Interviewer: The target is cellulose synthase from Halotalea alkalilenta, possibly just one domain of it.

Its sequence is: MAQSEAALAETISRYHADRRRQGGWLELVALLGDELCASVGEEDAEAFFRHVGSCLADRQPLPSQGTLGELEAALNRLLAELDWGFCRLSAKSDAILIQHYELPSPRSPAPSWERLSTALLSGLFETWINGQGGSARVTALAEVEAGGRAFSYG

The starting design, a 65-residue minibinder, is: RVKDYLRLARLFDPEELYRFLLNNYRKGRITEEDIEELAEAFRESGDEESLAKVAEEALREIRSQ

In silico complex, binder last:
Amino acid sequence: MAQSEAALAETISRYHADRRRQGGWLELVALLGDELCASVGEEDAEAFFRHVGSCLADRQPLPSQGTLGELEAALNRLLAELDWGFCRLSAKSDAILIQHYELPSPRSPAPSWERLSTALLSGLFETWINGQGGSARVTALAEVEAGGRAFSYG
Amino acid sequence: RVKDYLRLARLFDPEELYRFLLNNYRKGRITEEDIEELAEAFRESGDEESLAKVAEEALREIRSQ
């Protein structure tokens, strides 16, 4: 009994040490995304993922920030908690440019993942920035080379 | 539209704000009244008087044409 409990405890401990591997839930979500696209179509699946991104942002509200650099730093702290890469914010003449880098990718093929994760990030950034006093939309722009993604808030 | 996020321009550096307001006015995306309302909002905030002065300077530039 005691040796059996100790062996289990060691197994649990080793299990947690090994959990540094990301991707288990990512693989499932990516597969779910592919199946959702097949079931309801790409546009409806995108709208759903965008909505989920918005809901996620609602659960992590930010206090009012004083500069774009402060907002960027705050968003990057939240992204780091999710292990979802980092962003850069830039003031442009008619928009706030959002560049995002290093979102985890599934290891298995997931043809819809790029499209759906872009929608998710769009909803996330839109809701976070609107929490600072805006009411504009986030729109994904053409993909940035070097694996990044660009969005326009405006 | 730019009008939908004018209050977020508080996050810009003063020089960025000045250029943003002039450029968008000259392209017809915002009006003199939009800038007047923004300056008033900055002044009412109390902590944003330096930004209010920037918006007022943009108005003076616009009106001096």

Where on the target is the site?

Designer: It spans the target's S64 to L68 with nearby L71, the stretch from A91 to I96 with its acidic D94, the glycine-rich turn from Q132 to S135, and Y153 and G154. The binder faces it mainly with helices 1 and 2. Every verdict on binding comes from a prediction of the interface, and the structures too are computed, not measured.

Interviewer: Round 1 edits the binder with D4->G/R19->E. How does it do?

Designer: It scores below the starting design, our incumbent. D4, in helix 1, hydrogen-bonds to the target's S135 and rests against A136. Glycine keeps only part of that bonding and loses A136. Position 19, in helix 2, has no lasting target contact either way, so D4 is the likelier cause, though the edits aren't separated.

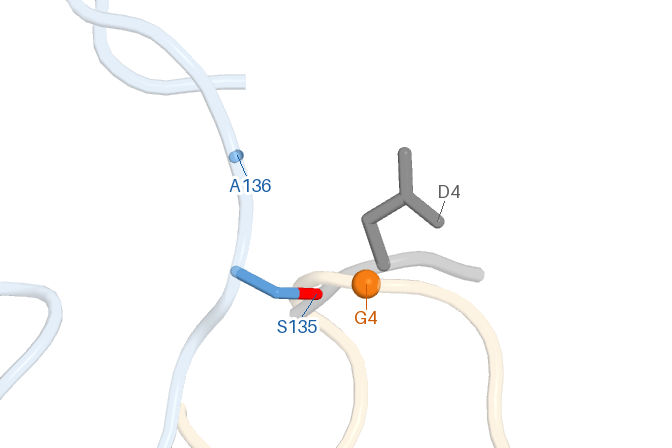
D4->G beside the target's S135 and A136, with the old side chain in gray, the new one in orange and target residues in blue. Each close-up shows one of several predicted models, with close polar atoms joined by dashes; only those that persist from model to model count as bonds in the text.

Interviewer: What about L8->I/R10->T in round 2?

Designer: That is a far poorer predicted binder, with no reliable placement on the target. In the incumbent's helix 1, L8 lies against the target's Q132, G133, G134 and Y153, while R10 hydrogen-bonds to S64, Q65 and Q132. Threonine is probably too short for those bonds, and both replacements branch near the backbone, which helices tend to dislike.

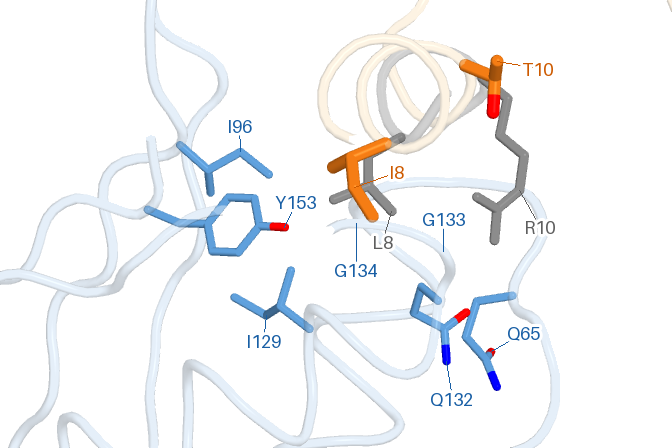
L8->I/R10->T with the target's Q65, I96, Q132, G133, G134 and Y153.

Interviewer: Round 3 tries V2->A/R10->S.

Designer: It scores far below the incumbent, and its position is uncertain. V2, early in helix 1, touches the target's D94, and alanine offers less surface there. Serine lacks R10's reach and its many hydrogen-bond donors. Either loss could matter.

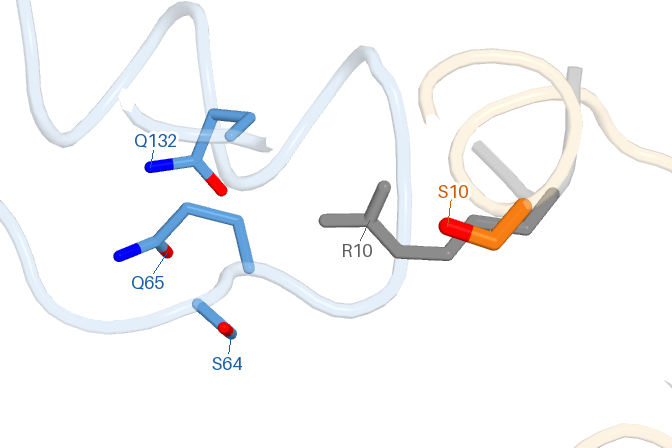
R10->S near the target's S64, Q65 and Q132.

Interviewer: And N24->R in round 4?

Designer: The result is a poorer predicted binder. N24, in helix 2, hydrogen-bonds to the backbone of the target's S93. The longer arginine may give up that bond, but the modelled complex is too uncertain to tell.

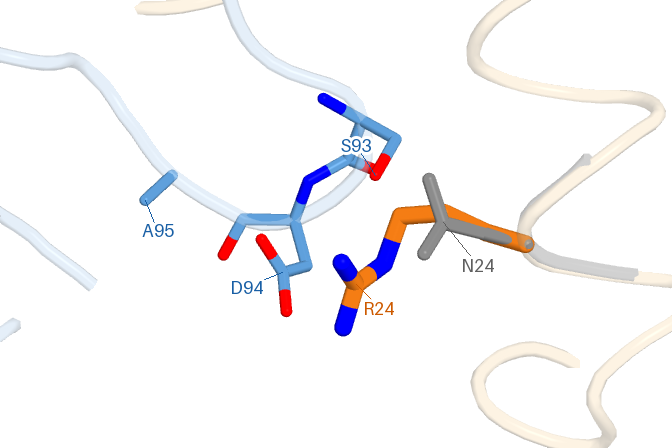
N24->R laid onto the earlier design's pose, near the target's S93, D94 and A95.

Interviewer: Round 5 makes a single edit, V2->S.

Designer: It falls far below the incumbent, without a dependable pose. Serine, like alanine earlier, is smaller than the valine that touches the target's D94. That suggests this arrangement needs some bulk there, although so modest a contact hardly explains the size of the drop.

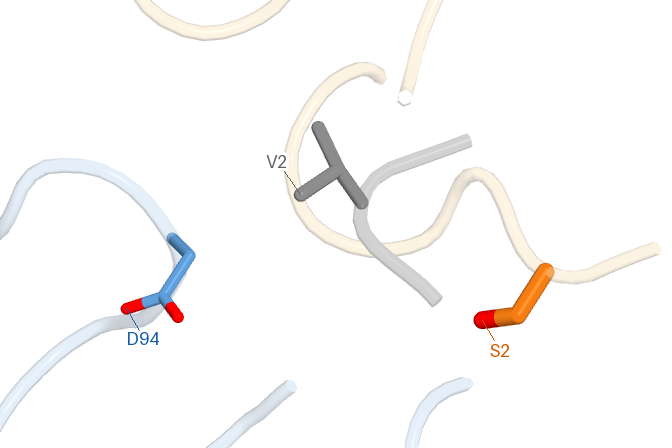
V2->S overlaid on the earlier design's pose, beside the target's D94.

Interviewer: How does L8->Y/N23->A fare in round 6?

Designer: It is a better predicted binder and becomes the incumbent. Y8 keeps contact with the target's G134 and Y153, reaches I96, and makes a backbone hydrogen bond with G133. A broad ring plausibly suits a surface left open by glycines. In helix 2, A23 touches the target's S93, where asparagine had no steady partner.

Elsewhere, the binder's R7 gains a backbone bond to G133, and K27 a salt bridge to D94. Its D4 loses the bonds to S135, and Y5 its bond to D94. With so much shifting, neither edit can take the credit alone.

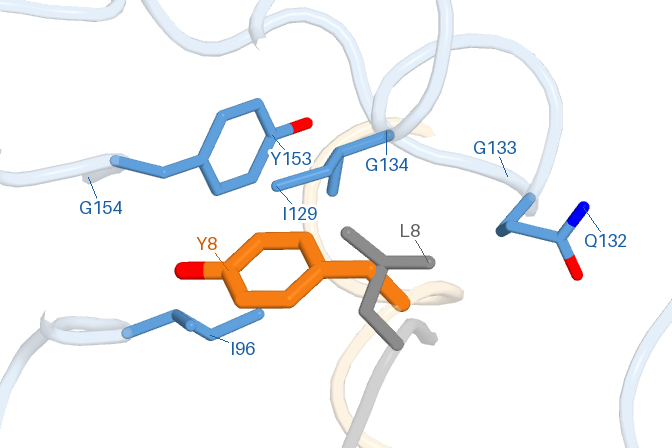
L8->Y among the target's I96, Q132, G133, G134 and Y153.

Interviewer: Round 7 brings L11->Y.

Designer: This scores far below the incumbent and finds no convincing fit. L11, in helix 1, nestles against the target's Q65, G66, T67 and L68, with a backbone hydrogen bond to L68. Tyrosine is probably too bulky for that spot and may push the backbones apart.

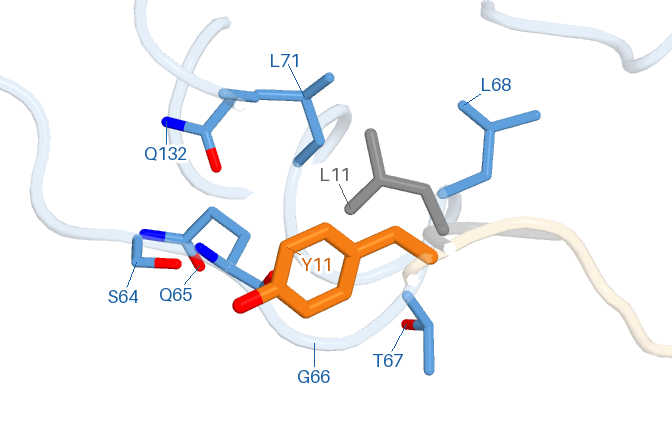
L11->Y placed on the earlier design's pose, near the target's Q65, G66, T67, L68 and L71.

Interviewer: What happens with Y5->G in round 8?

Designer: It scores above the incumbent and is carried forward. By now Y5, in helix 1, only grazes the target's G133 to S135, and glycine does the same. The binder's F20 gains a backbone bond with S93. Removing an underused ring may let the binder settle, but the local contacts don't explain the gain.

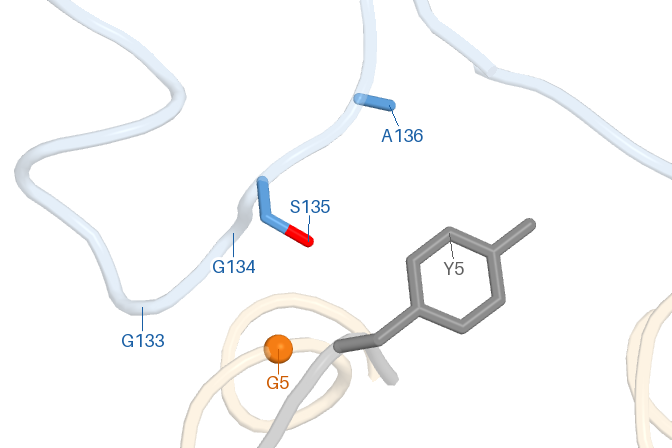
Y5->G beside the target's G133, G134, S135 and A136.

Interviewer: Round 9 pairs R7->N/A23->G.

Designer: The pair makes a poorer predicted binder. N7, in helix 1, preserves arginine's contact and backbone bond with the target's G133. G23, however, only brushes S93 and D94, which alanine rested against. The binder's N24 gains contact with D94, but R10 loses its bond to Q65 and F20 its bond to S93. Losing alanine's methyl group and helix-forming tendency is a plausible cause, though untested alone.

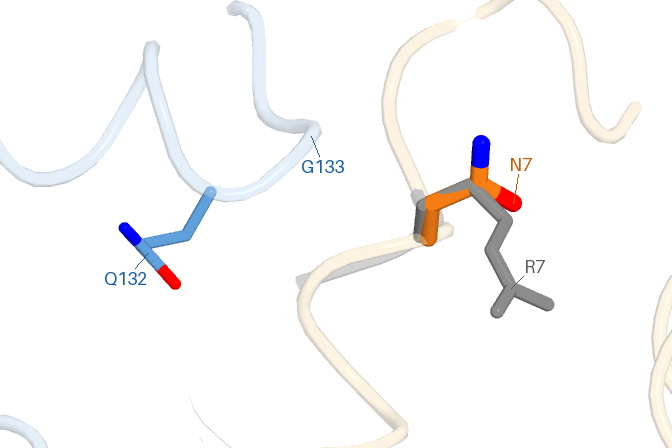
R7->N beside the target's Q132 and G133.

Interviewer: And A23->K/K27->R in round 10?

Designer: They score far below the incumbent, leaving the pose in doubt. Both sit in helix 2, where A23 lies close against the target's S93 and D94, and K27 forms a salt bridge with D94. Arginine keeps that charge, so I suspect crowding by lysine at 23, but can't exclude the other edit.

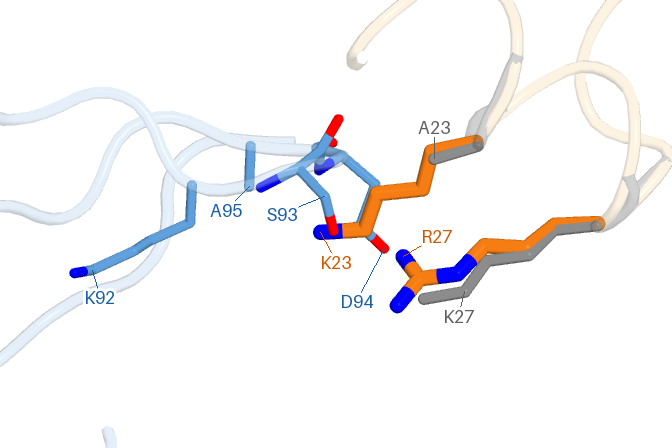
A23->K/K27->R laid onto the earlier design's pose, near the target's K92, S93, D94 and A95.

Interviewer: Round 11 is R29->L.

Designer: It is a far poorer predicted binder, with no trustworthy docking. R29, in the loop after helix 2, forms a salt bridge with the target's D94. Leucine cannot pair with a carboxylate, so that charge pair appears important.

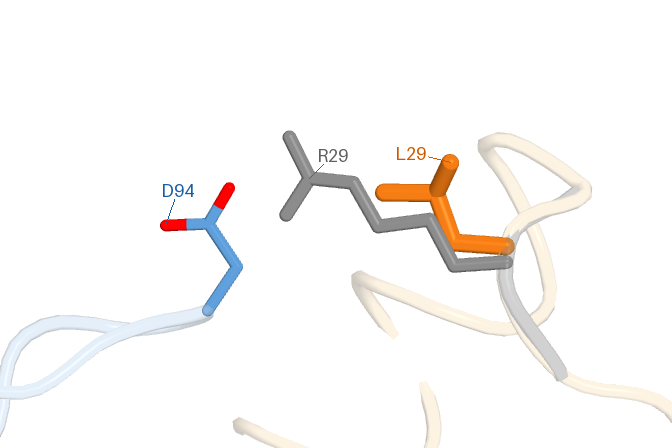
R29->L overlaid on the earlier design's pose, beside the target's D94.

Interviewer: What does round 12 give, with N24->R/K53->E?

Designer: A better predicted binder, and a new incumbent. At this stage N24 scarcely reaches the target's D94, whereas R24 lies against it and hydrogen-bonds to its backbone. The binder's F20 loses its bond to S93. Position 53, in helix 4, has no steady target contact before or after.

N24->R scored lower in round 4, when asparagine still had a bond to lose, so its value may depend on the surrounding design. An indirect contribution from K53->E is also possible.

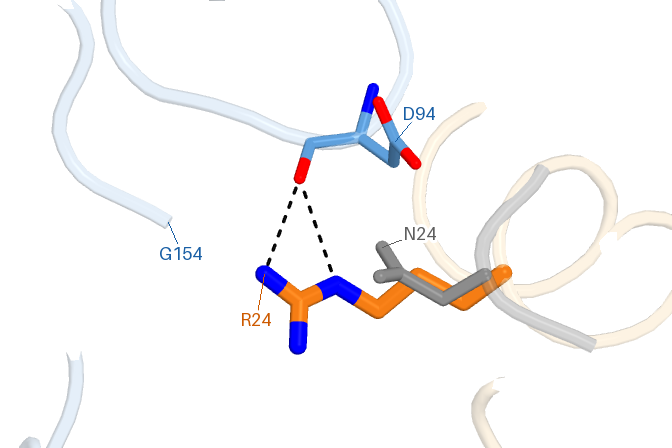
N24->R near the target's D94 and G154.

Interviewer: Round 13 tries F20->V/A23->R.

Designer: That lands far below the incumbent and can't be placed with confidence. F20 and A23 both press against the target's D94 from helix 2. Valine removes a broad ring, while arginine may crowd position 23, as lysine may have done. Their shares of the loss are unknown.

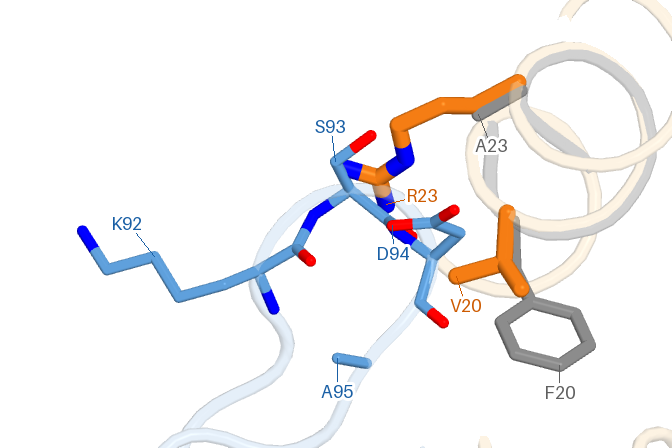
F20->V/A23->R placed on the earlier design's pose, near the target's K92, S93, D94 and A95.

Interviewer: How about A58->L in round 14?

Designer: It scores about level with the incumbent and isn't kept. Position 58 is in helix 4, where neither side chain engages the target, so the extra hydrophobic surface presumably has nothing to add.

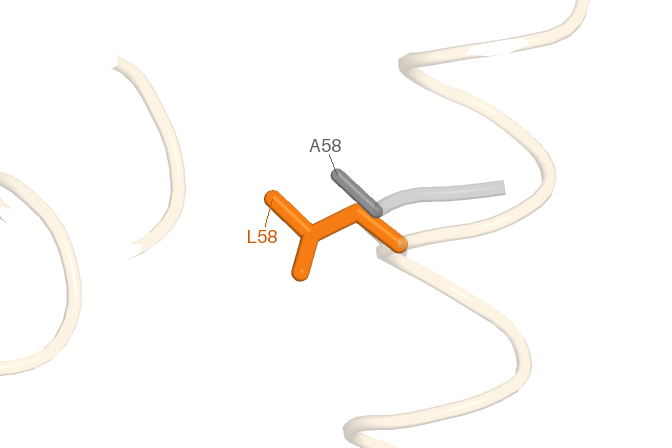
A58->L, with no target residue close enough to draw.

Interviewer: Round 15 combines L6->H/R10->Y.

Designer: The combination is a far poorer predicted binder. In helix 1, position 6 only skims the target's G133 with either residue. Y10 gives up arginine's hydrogen bonds to Q65 and Q132 for a faint touch on G66, and the binder's F12 loses contact with L68. Every variant replacing R10 has dropped sharply, which points to the arginine, although each carries another edit.

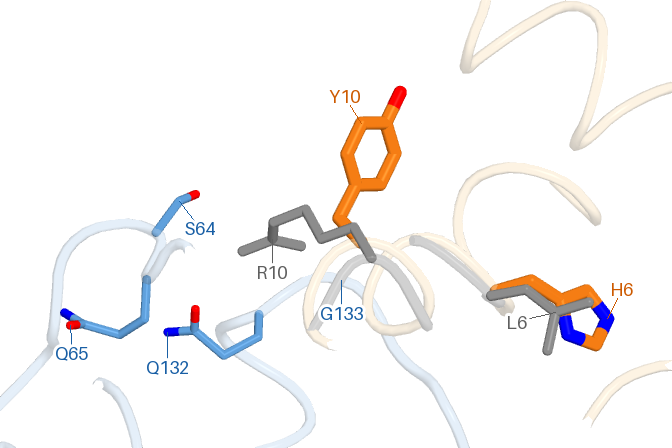
L6->H/R10->Y with the target's S64, Q65, Q132 and G133.

Interviewer: And A9->L in round 16?

Designer: Predicted binding is essentially unchanged, so the incumbent stays. Though in helix 1, position 9 makes no steady target contact with either residue. The binder's F20 picks up A95 and R29 bonds to G154's backbone, while Y8 loses Q132, with no clear net effect.

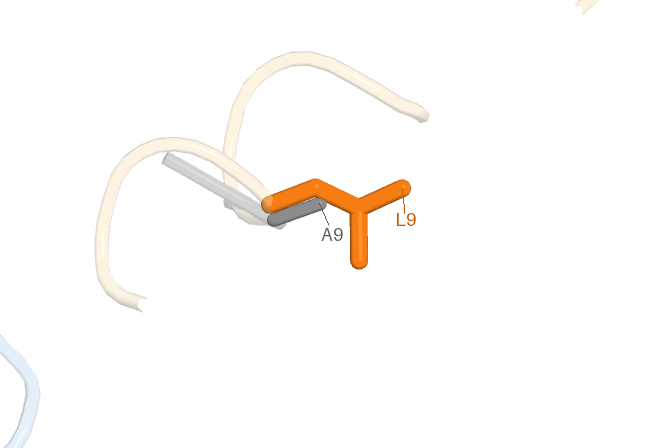
A9->L, with no target residue near enough to be shown.

Interviewer: Round 17 tries L6->I/E48->A.

Designer: It scores much the same as the incumbent and isn't adopted. Isoleucine at 6 grazes the target's G133 just as leucine does, and position 48, in a loop, has no lasting target contact either way. The binder's Y8 loses contact with G134 at no evident cost. Both edited positions seem peripheral.

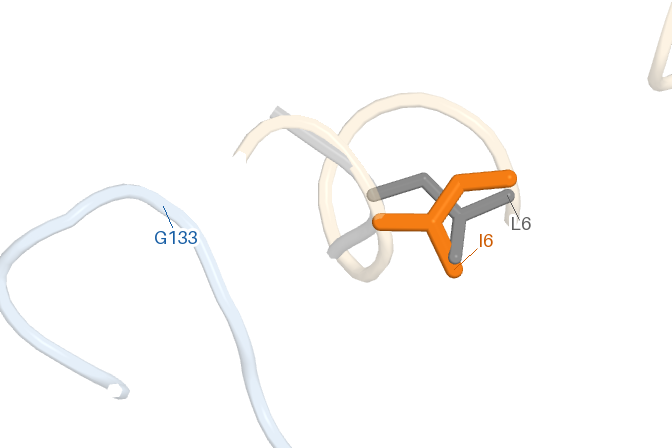
L6->I beside the target's G133.

Interviewer: Which design comes out best overall?

Designer: The one from round 12, carrying Y5->G/L8->Y/N23->A/N24->R/K53->E. It is a far better predicted binder than the start, and its interface is modelled with confidence.

Its sequence is: RVKDGLRYARLFDPEELYRFLLARYRKGRITEEDIEELAEAFRESGDEESLAEVAEEALREIRSQ

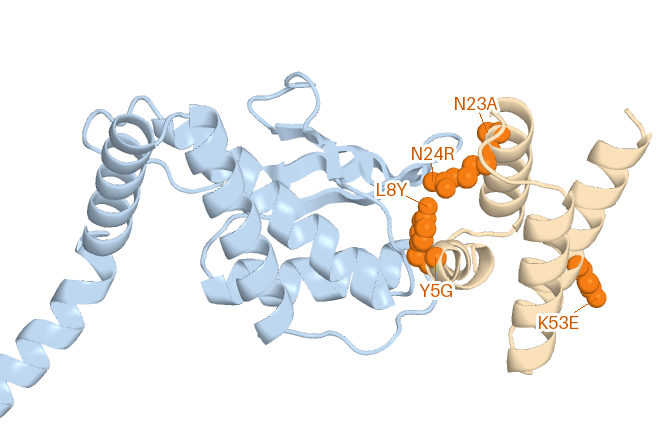
The whole final complex, with the target in pale blue, the binder in pale orange and side chains that differ from the start as orange spheres.

Interviewer: So what does this target want from a binder?

Designer: Along helix 1, the predictions favor R10 donating hydrogen bonds to the target's Q65 and Q132, and leucine at 11 fitting against Q65 to L68. The best design has an aromatic ring at 8 against I96 and Y153, backbone bonds from 7 and 8 to G133, and glycine at 5. Just beyond, the binder's F12 covers a hydrophobic patch of L68, A91 and I96.

Around the target's D94, the predictions favor positive side chains, with K27 and R29 making salt bridges and R24, in this setting, bonding to the backbone. F20 and a small alanine at 23 complete that contact.

They argue against tyrosine at 11, removing the charge at 29 and, in the starting arrangement, serine at 2. Paired edits also suggest avoiding replacements for R10, and glycine or long side chains at 23. Adding hydrophobic bulk at 9 or 58 brings no predicted gain.